# Fitting a minibinder to a phosphotransferase EIIA protein

The surface this binder covers is a leucine-rich patch of helix and loop, bordered by polar and charged side chains. It belongs to the target, EIIA 2 of a phosphoenolpyruvate-dependent sugar phosphotransferase system from Eubacteriales.

Target sequence: MFITDLLNEDGILLSASVANKEEAINMLISGPHRFGVLADAATCHADVLVRESQGTTALPGGIAIPHAKSRGVASLGVNVLTVPGGVDFGAADGSKSRLVFLLVGPEHDPSGYLEMLSSLLKLFTKNDQLVERLVAAKTSGEFLSILREAEGK

Starting 94-residue minibinder: MSSEEILERLERLIYEAVSIFERSKSLETLKEEYEKFKRIAENAGGFPRTDILLVYVVLMEIYEIANAPDLSPEERLRHLRKILRDFEEFMEDR

Predicted complex (target, then binder):
Amino acid sequence: MFITDLLNEDGILLSASVANKEEAINMLISGPHRFGVLADAATCHADVLVRESQGTTALPGGIAIPHAKSRGVASLGVNVLTVPGGVDFGAADGSKSRLVFLLVGPEHDPSGYLEMLSSLLKLFTKNDQLVERLVAAKTSGEFLSILREAEGK
Amino acid sequence: MSSEEILERLERLIYEAVSIFERSKSLETLKEEYEKFKRIAENAGGFPRTDILLVYVVLMEIYEIANAPDLSPEERLRHLRKILRDFEEFMEDR
């Protein structure tokens, strides 16, 4: 599965400034660009917050991956936010998150949802400069090009 | 303890989690295995960032497999085996 097949330029929000993780998640769900896979944004938003409350989705090195399956989601989808100043998602290494991927899936496709999560995580374990390169992207096209290169496309 | 030793322990624990779940099909045993991964993560401080990241990636994936309400045992096992394959690839590429 390729993350760039699930991510449109409209879903890439560069150089955001957010005060906290709740603002970051809200911007990814209800920001200026449509997230076309959402049938019910409010239900999806609530489900992502519930998952985050069960334990941080922040990983060491500046990435957070808020995620949920939801009845408010019609198909697998990815949106992403870069935050050059960082936002606190409570990462175990104390790092602030500068790259925030929102991953959502419909309740009827739990395996596709897990494959999406696994595919994204593998990119970062195989490529230790990927966070820095993605945060430095100046356009959504550049962001996608970097991510496609990491996927071997 | 070196990060290489922690990664070898993590690989053995992933293999054990696959083997135990394959035989038992028990979500309870999978959640017990998850607690062992949490303890490894607690001892990974001070290691190279890519190694620490890998520990937390495995931890997150096992959490989601264990807590997915609508997966069959066969589907859970397939995803657990993928974690092991991906980890083995990482170790070969080091």

The binder meets this surface with helix 3, helix 4 and the loop between them. All structures and outcomes here are computed, not measured in an experiment. Each mutant is made from, and compared with, the incumbent, the best design so far.

## Mutant 1: E64M+F90T

With E64M+F90T, computed binding goes down. The binder's E64, on helix 3, forms a salt bridge with target R51 and a hydrogen bond to target H67. Methionine makes neither, although it rests against the target's H67, Y113, L114 and L117. Position 90, on helix 4, only grazes the target before and after, so the lost polar bonds are the likelier cause. The starting design remains the incumbent.

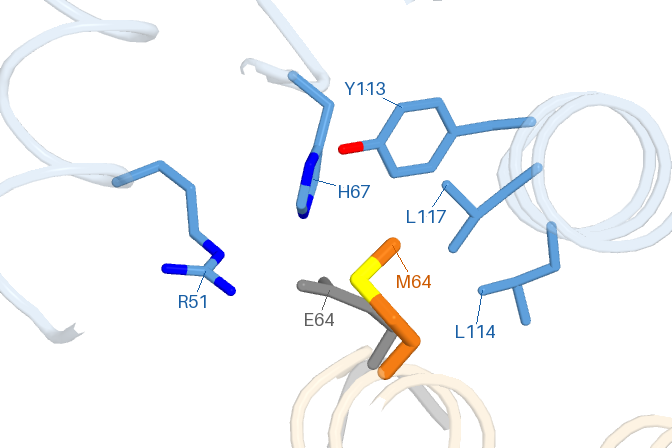
E64M is shown with the old side chain gray, the new one orange, and target R51, H67, Y113, L114 and L117 blue. Each close-up shows one of several predicted models, with close polar atoms joined by dashes; the text goes by what most predictions agree on, which may be fewer bonds.

## Mutant 2: T50H+Y56M

The helix 3 pair T50H+Y56M is predicted to be tolerated. Histidine adds a hydrogen bond to the backbone of target T125, while methionine largely gives up the tyrosine ring's contact with target P60 and A92. Gain and loss may cancel, or both may be minor. Neither swap is kept.

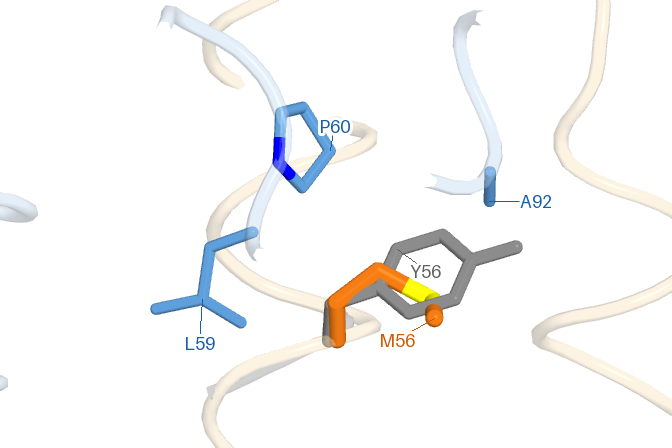
Y56M is shown beside target L59, P60 and A92.

## Mutant 3: I52V+E75G

I52V+E75G leaves computed binding about level. On helix 3, the smaller valine still reaches target P60. On helix 4, glycine removes a hydrogen bond to target S111, which appears dispensable. The incumbent stays.

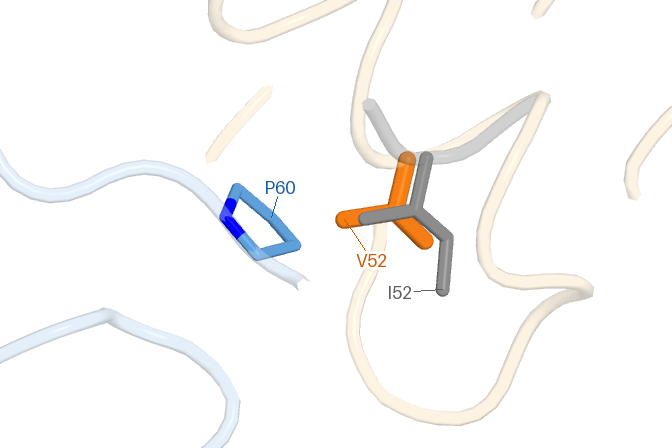
I52V is shown next to target P60.

## Mutant 4: E61N+E64R

E61N+E64R is predicted to be severely damaging. In the incumbent, these helix 3 glutamates bond to the target, E61 to S118 and E64 to R51 and H67. The mutant cannot be placed reliably, so its contacts are unknown. Repulsion between the new arginine and target R51 is plausible, but the swap at 61 may contribute.

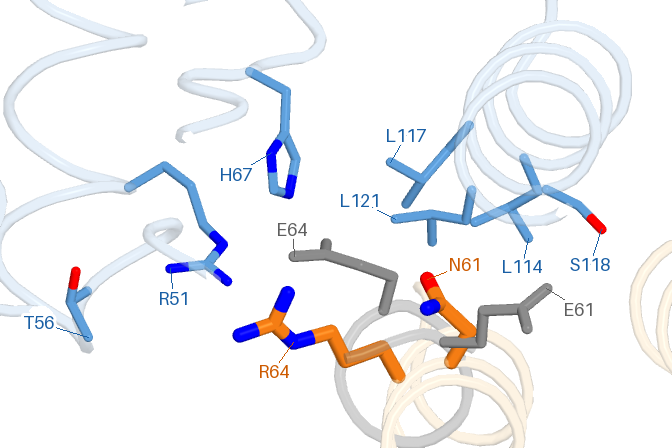
E61N+E64R is overlaid on the incumbent's pose, near target R51, H67, S118 and L121.

## Mutant 5: E64Q+E75S

Computed binding goes down sharply with E64Q+E75S, and again no trustworthy arrangement of the complex emerges. Glutamine has nearly the shape of glutamate but lacks the charge to pair with target R51. Since binder position 75 accepts glycine in mutant 3, suspicion falls mainly on the neutralized position 64.

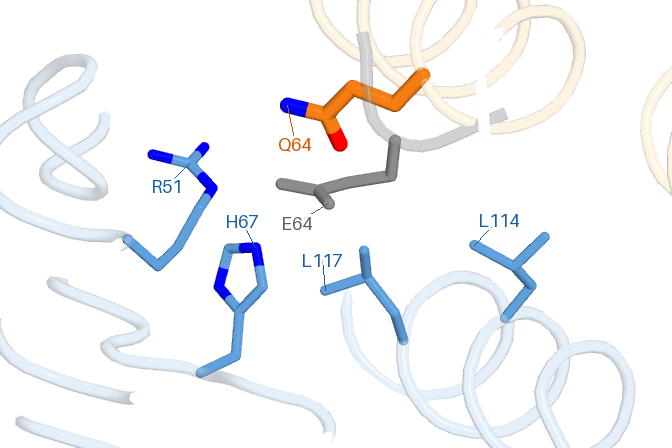
E64Q is overlaid on the incumbent's pose, among target R51, H67, L114 and L117.

## Mutant 6: M60W+E64L

The swaps M60W+E64L are predicted to be highly damaging. Tryptophan, midway along helix 3, keeps methionine's contacts with target T57, L59 and H67 but loses L117 and L121. Leucine meets only target L114 and cannot replace the acid's polar bonds. Hydrogen bonds to target Q54 and S118 also vanish, suggesting that the added bulk, the missing charge or both disturb the wider fit.

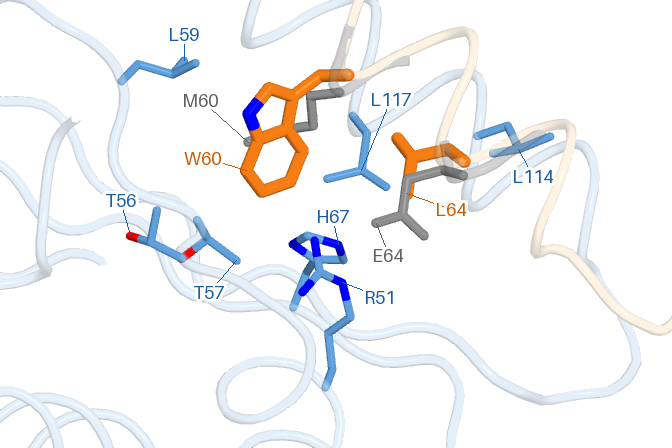
M60W+E64L is shown with target R51, T57, L59, H67, L114 and L117.

## Mutant 7: L54Q+M60T

For L54Q+M60T, both on helix 3, computed binding hardly moves. Threonine retains only target L121 from methionine's broad footprint, while glutamine settles against target T125, which leucine merely brushed. Position 60 may matter less than its contacts imply, unless glutamine compensates. Neither swap is carried forward.

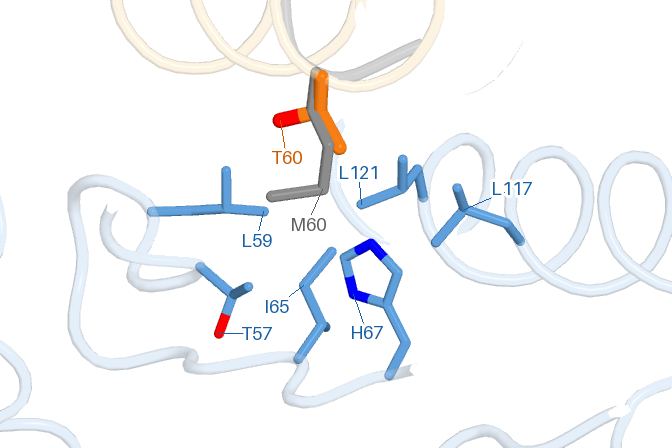
M60T is shown among target T57, L59, I65, H67, L117 and L121.

## Mutant 8: P69K+H79T

P69K+H79T is predicted to be damaging. The binder's loop position 69 makes no lasting target contact with either side chain. On helix 4, H79 hydrogen-bonds to target S111 and lies against target L114, whereas threonine loses the bond and scarcely reaches the leucine. A short side chain probably covers this patch poorly, though removing proline could also loosen the loop.

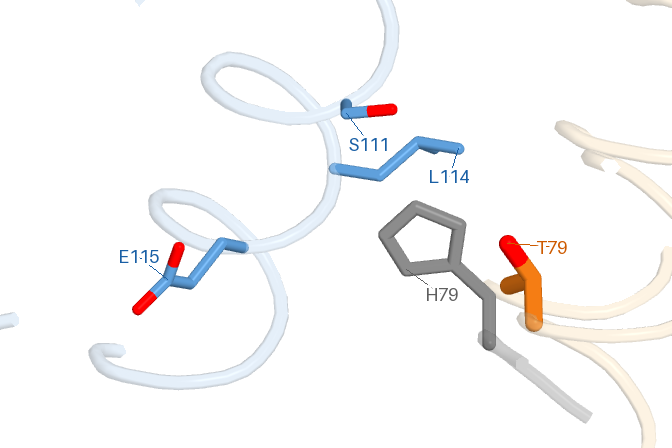
H79T is shown facing target S111, L114 and E115.

## Mutant 9: Y56K+V57A

The combination Y56K+V57A is predicted to be tolerated. Both helix 3 positions keep part of their footing: lysine holds target P60 but not A92, and alanine holds target L121 but not T125. This stretch seems forgiving of lighter packing, but with no gain the starting design remains the incumbent.

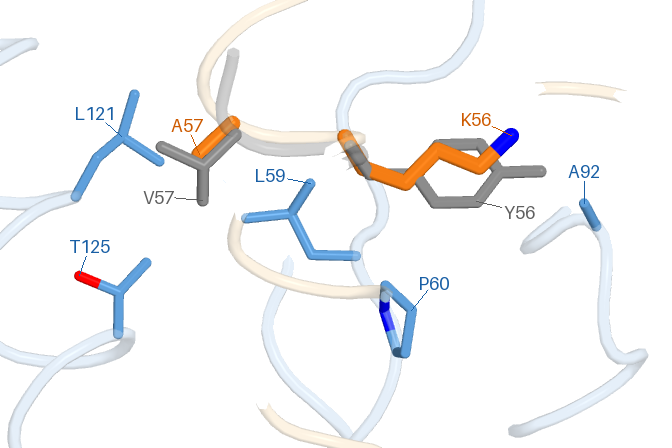
Y56K+V57A is shown with target L59, P60, A92, L121 and T125.

## Mutant 10: L54M+E64D

With L54M+E64D, computed binding goes up. Aspartate preserves the salt bridge to target R51 and the hydrogen bond to target H67 on a shorter side chain, and methionine makes fuller contact with target T125. Elsewhere on helix 3, binder R49 gains a salt bridge and a backbone hydrogen bond with target D128. The helix may be seated better, although neither swap is tested alone. Both enter the new incumbent.

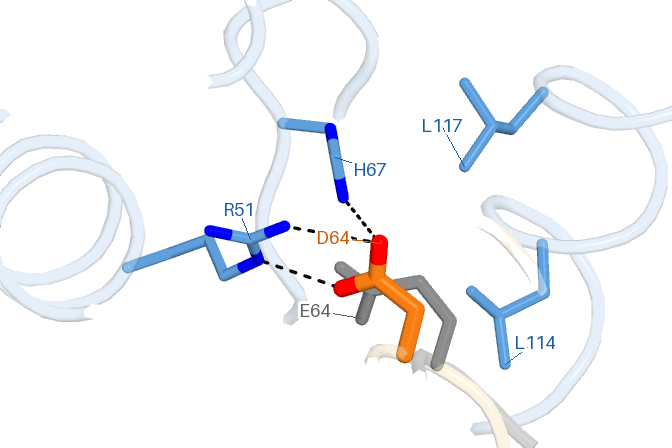
E64D is shown with target R51, H67, L114 and L117.

## Mutant 11: A68M+H79R

A68M+H79R sends computed binding far down, and the binder sits differently on the target. In the loop, A68 skims target Y113 and L114, but methionine finds no stable partner. Arginine loses histidine's contacts with target S111, L114 and E115 and only brushes P110. Either long side chain may fit the original arrangement poorly, and the shift obscures which.

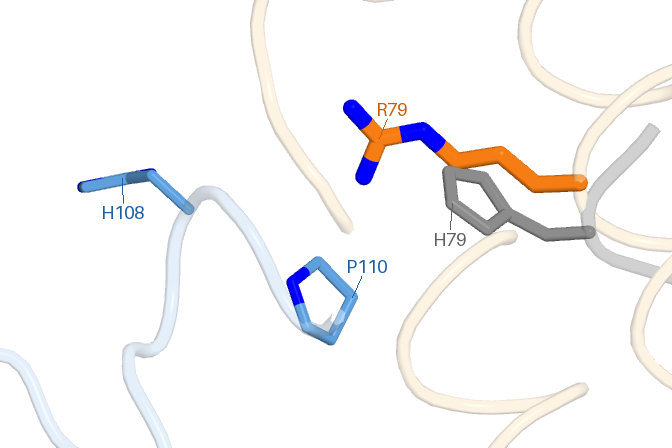
H79R is shown near target H108 and P110, with the incumbent overlaid on the mutant's pose.

## Mutant 12: A68T+H79F

A68T+H79F is predicted to be advantageous. Threonine, only modestly larger than alanine, nestles against target K69, Y113 and L114. Phenylalanine gives up the hydrogen bond to target S111 but lays its ring across S111, L114 and E115. Together with mutants 8 and 11, this suggests that position 79 suits a flat ring and can do without the bond. The two swaps cannot be credited separately, and both join the incumbent.

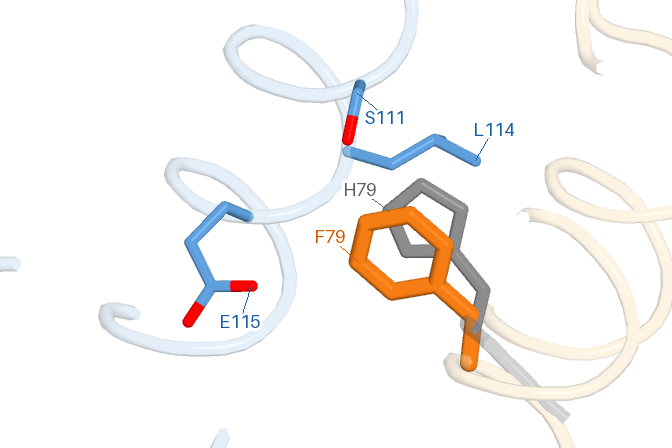
H79F is shown against target S111, L114 and E115.

## Mutant 13: T50K+D70G

Computed binding is essentially unchanged by T50K+D70G. Lysine on helix 3 makes less contact with target D128 than threonine does and forms no salt bridge, despite its opposite charge. Glycine in the loop removes a salt bridge to target K69, apparently at little cost, as is common for exposed ion pairs. The incumbent stands.

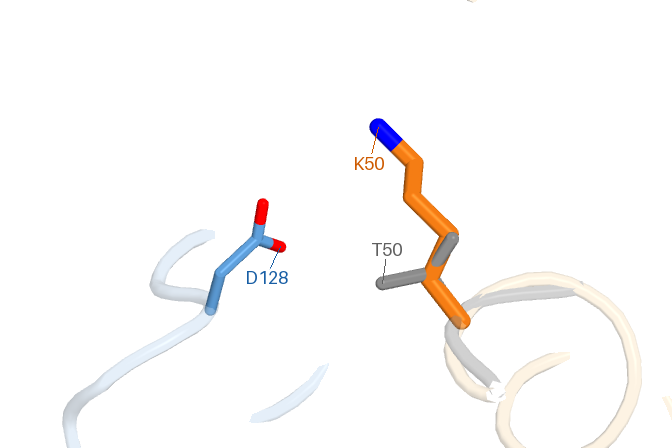
T50K is shown beside target D128.

## Mutant 14: Y56I+L71N

Under Y56I+L71N, computed binding goes down. Isoleucine on helix 3 keeps target P60 but loses A92, a loss also seen in tolerated mutants 2 and 9. In the loop, asparagine touches target P110, S111 and L114 just as leucine does, so the direct contacts explain little. A polar amide may suit this largely nonpolar spot poorly, and binder I52, M60 and T68 also lose some packing.

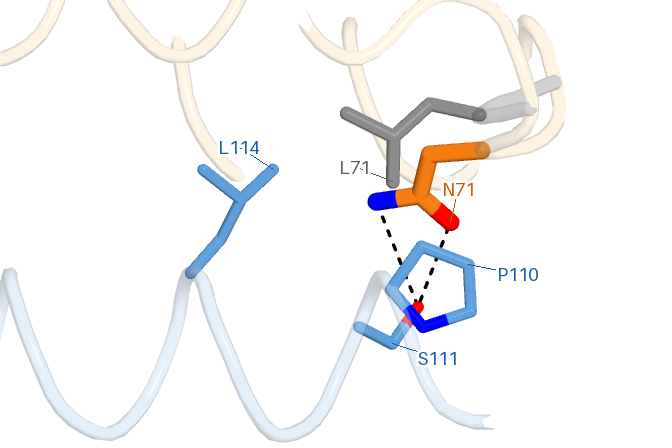
L71N is shown with target P110, S111 and L114.

## Mutant 15: Y63I+D86E

Y63I+D86E is predicted to be damaging. On helix 3, isoleucine loses tyrosine's hydrogen bond to target Q54 and most of its contact with target R51. On helix 4, glutamate keeps aspartate's charge yet loses the salt bridge to target K122. The bridges from binder E89 to target K122 and from binder D93 to target K126 also disappear. Either swap could account for the decline.

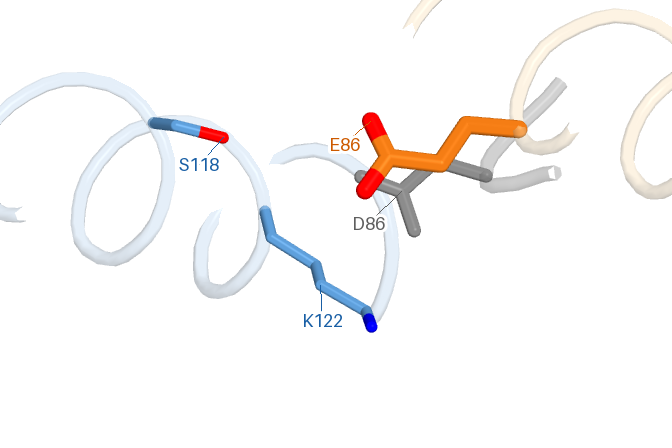
D86E is shown near target S118 and K122.

## What this target wants from a binder

The best design overall is mutant 12, which carries L54M+E64D+A68T+H79F. Its complex is confidently modelled, and its computed binding is far above that of the start.

Final sequence: MSSEEILERLERLIYEAVSIFERSKSLETLKEEYEKFKRIAENAGGFPRTDILMVYVVLMEIYDIANTPDLSPEERLRFLRKILRDFEEFMEDR

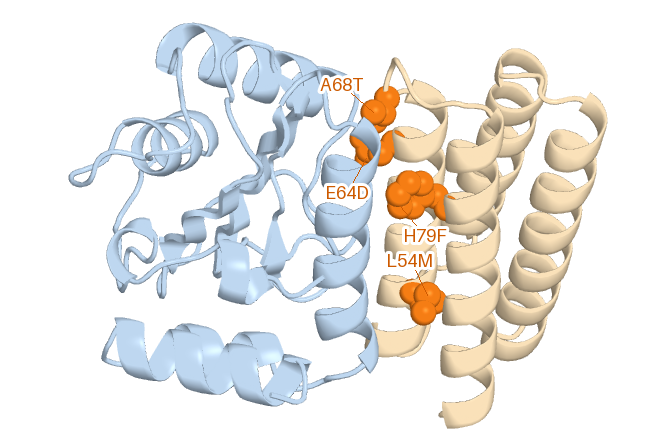
The final complex is shown with the target pale blue, the binder pale orange and the side chains that differ from the start as orange spheres.

Above all, the predictions favor an acid at binder position 64, facing target R51 and H67, with aspartate paired with M54 faring best. Every mutant lacking that acid loses computed binding, although each carries a second swap. Around target L114, they favor a compact threonine at binder position 68, leucine at 71 and an aromatic ring at 79. They also favor retaining binder Y63 against target Q54 and binder D86 against target K122.

Binder L53, never varied, covers target L59, F124 and T125, while positions 50, 52, 56, 57, 60, 70 and 75 each accept at least one swap with little predicted effect. The choices to avoid, as far as paired swaps can show, are a neutral or positive residue at 64, threonine or arginine at 79, and possibly methionine at 68, tryptophan at 60 or a polar side chain at 71.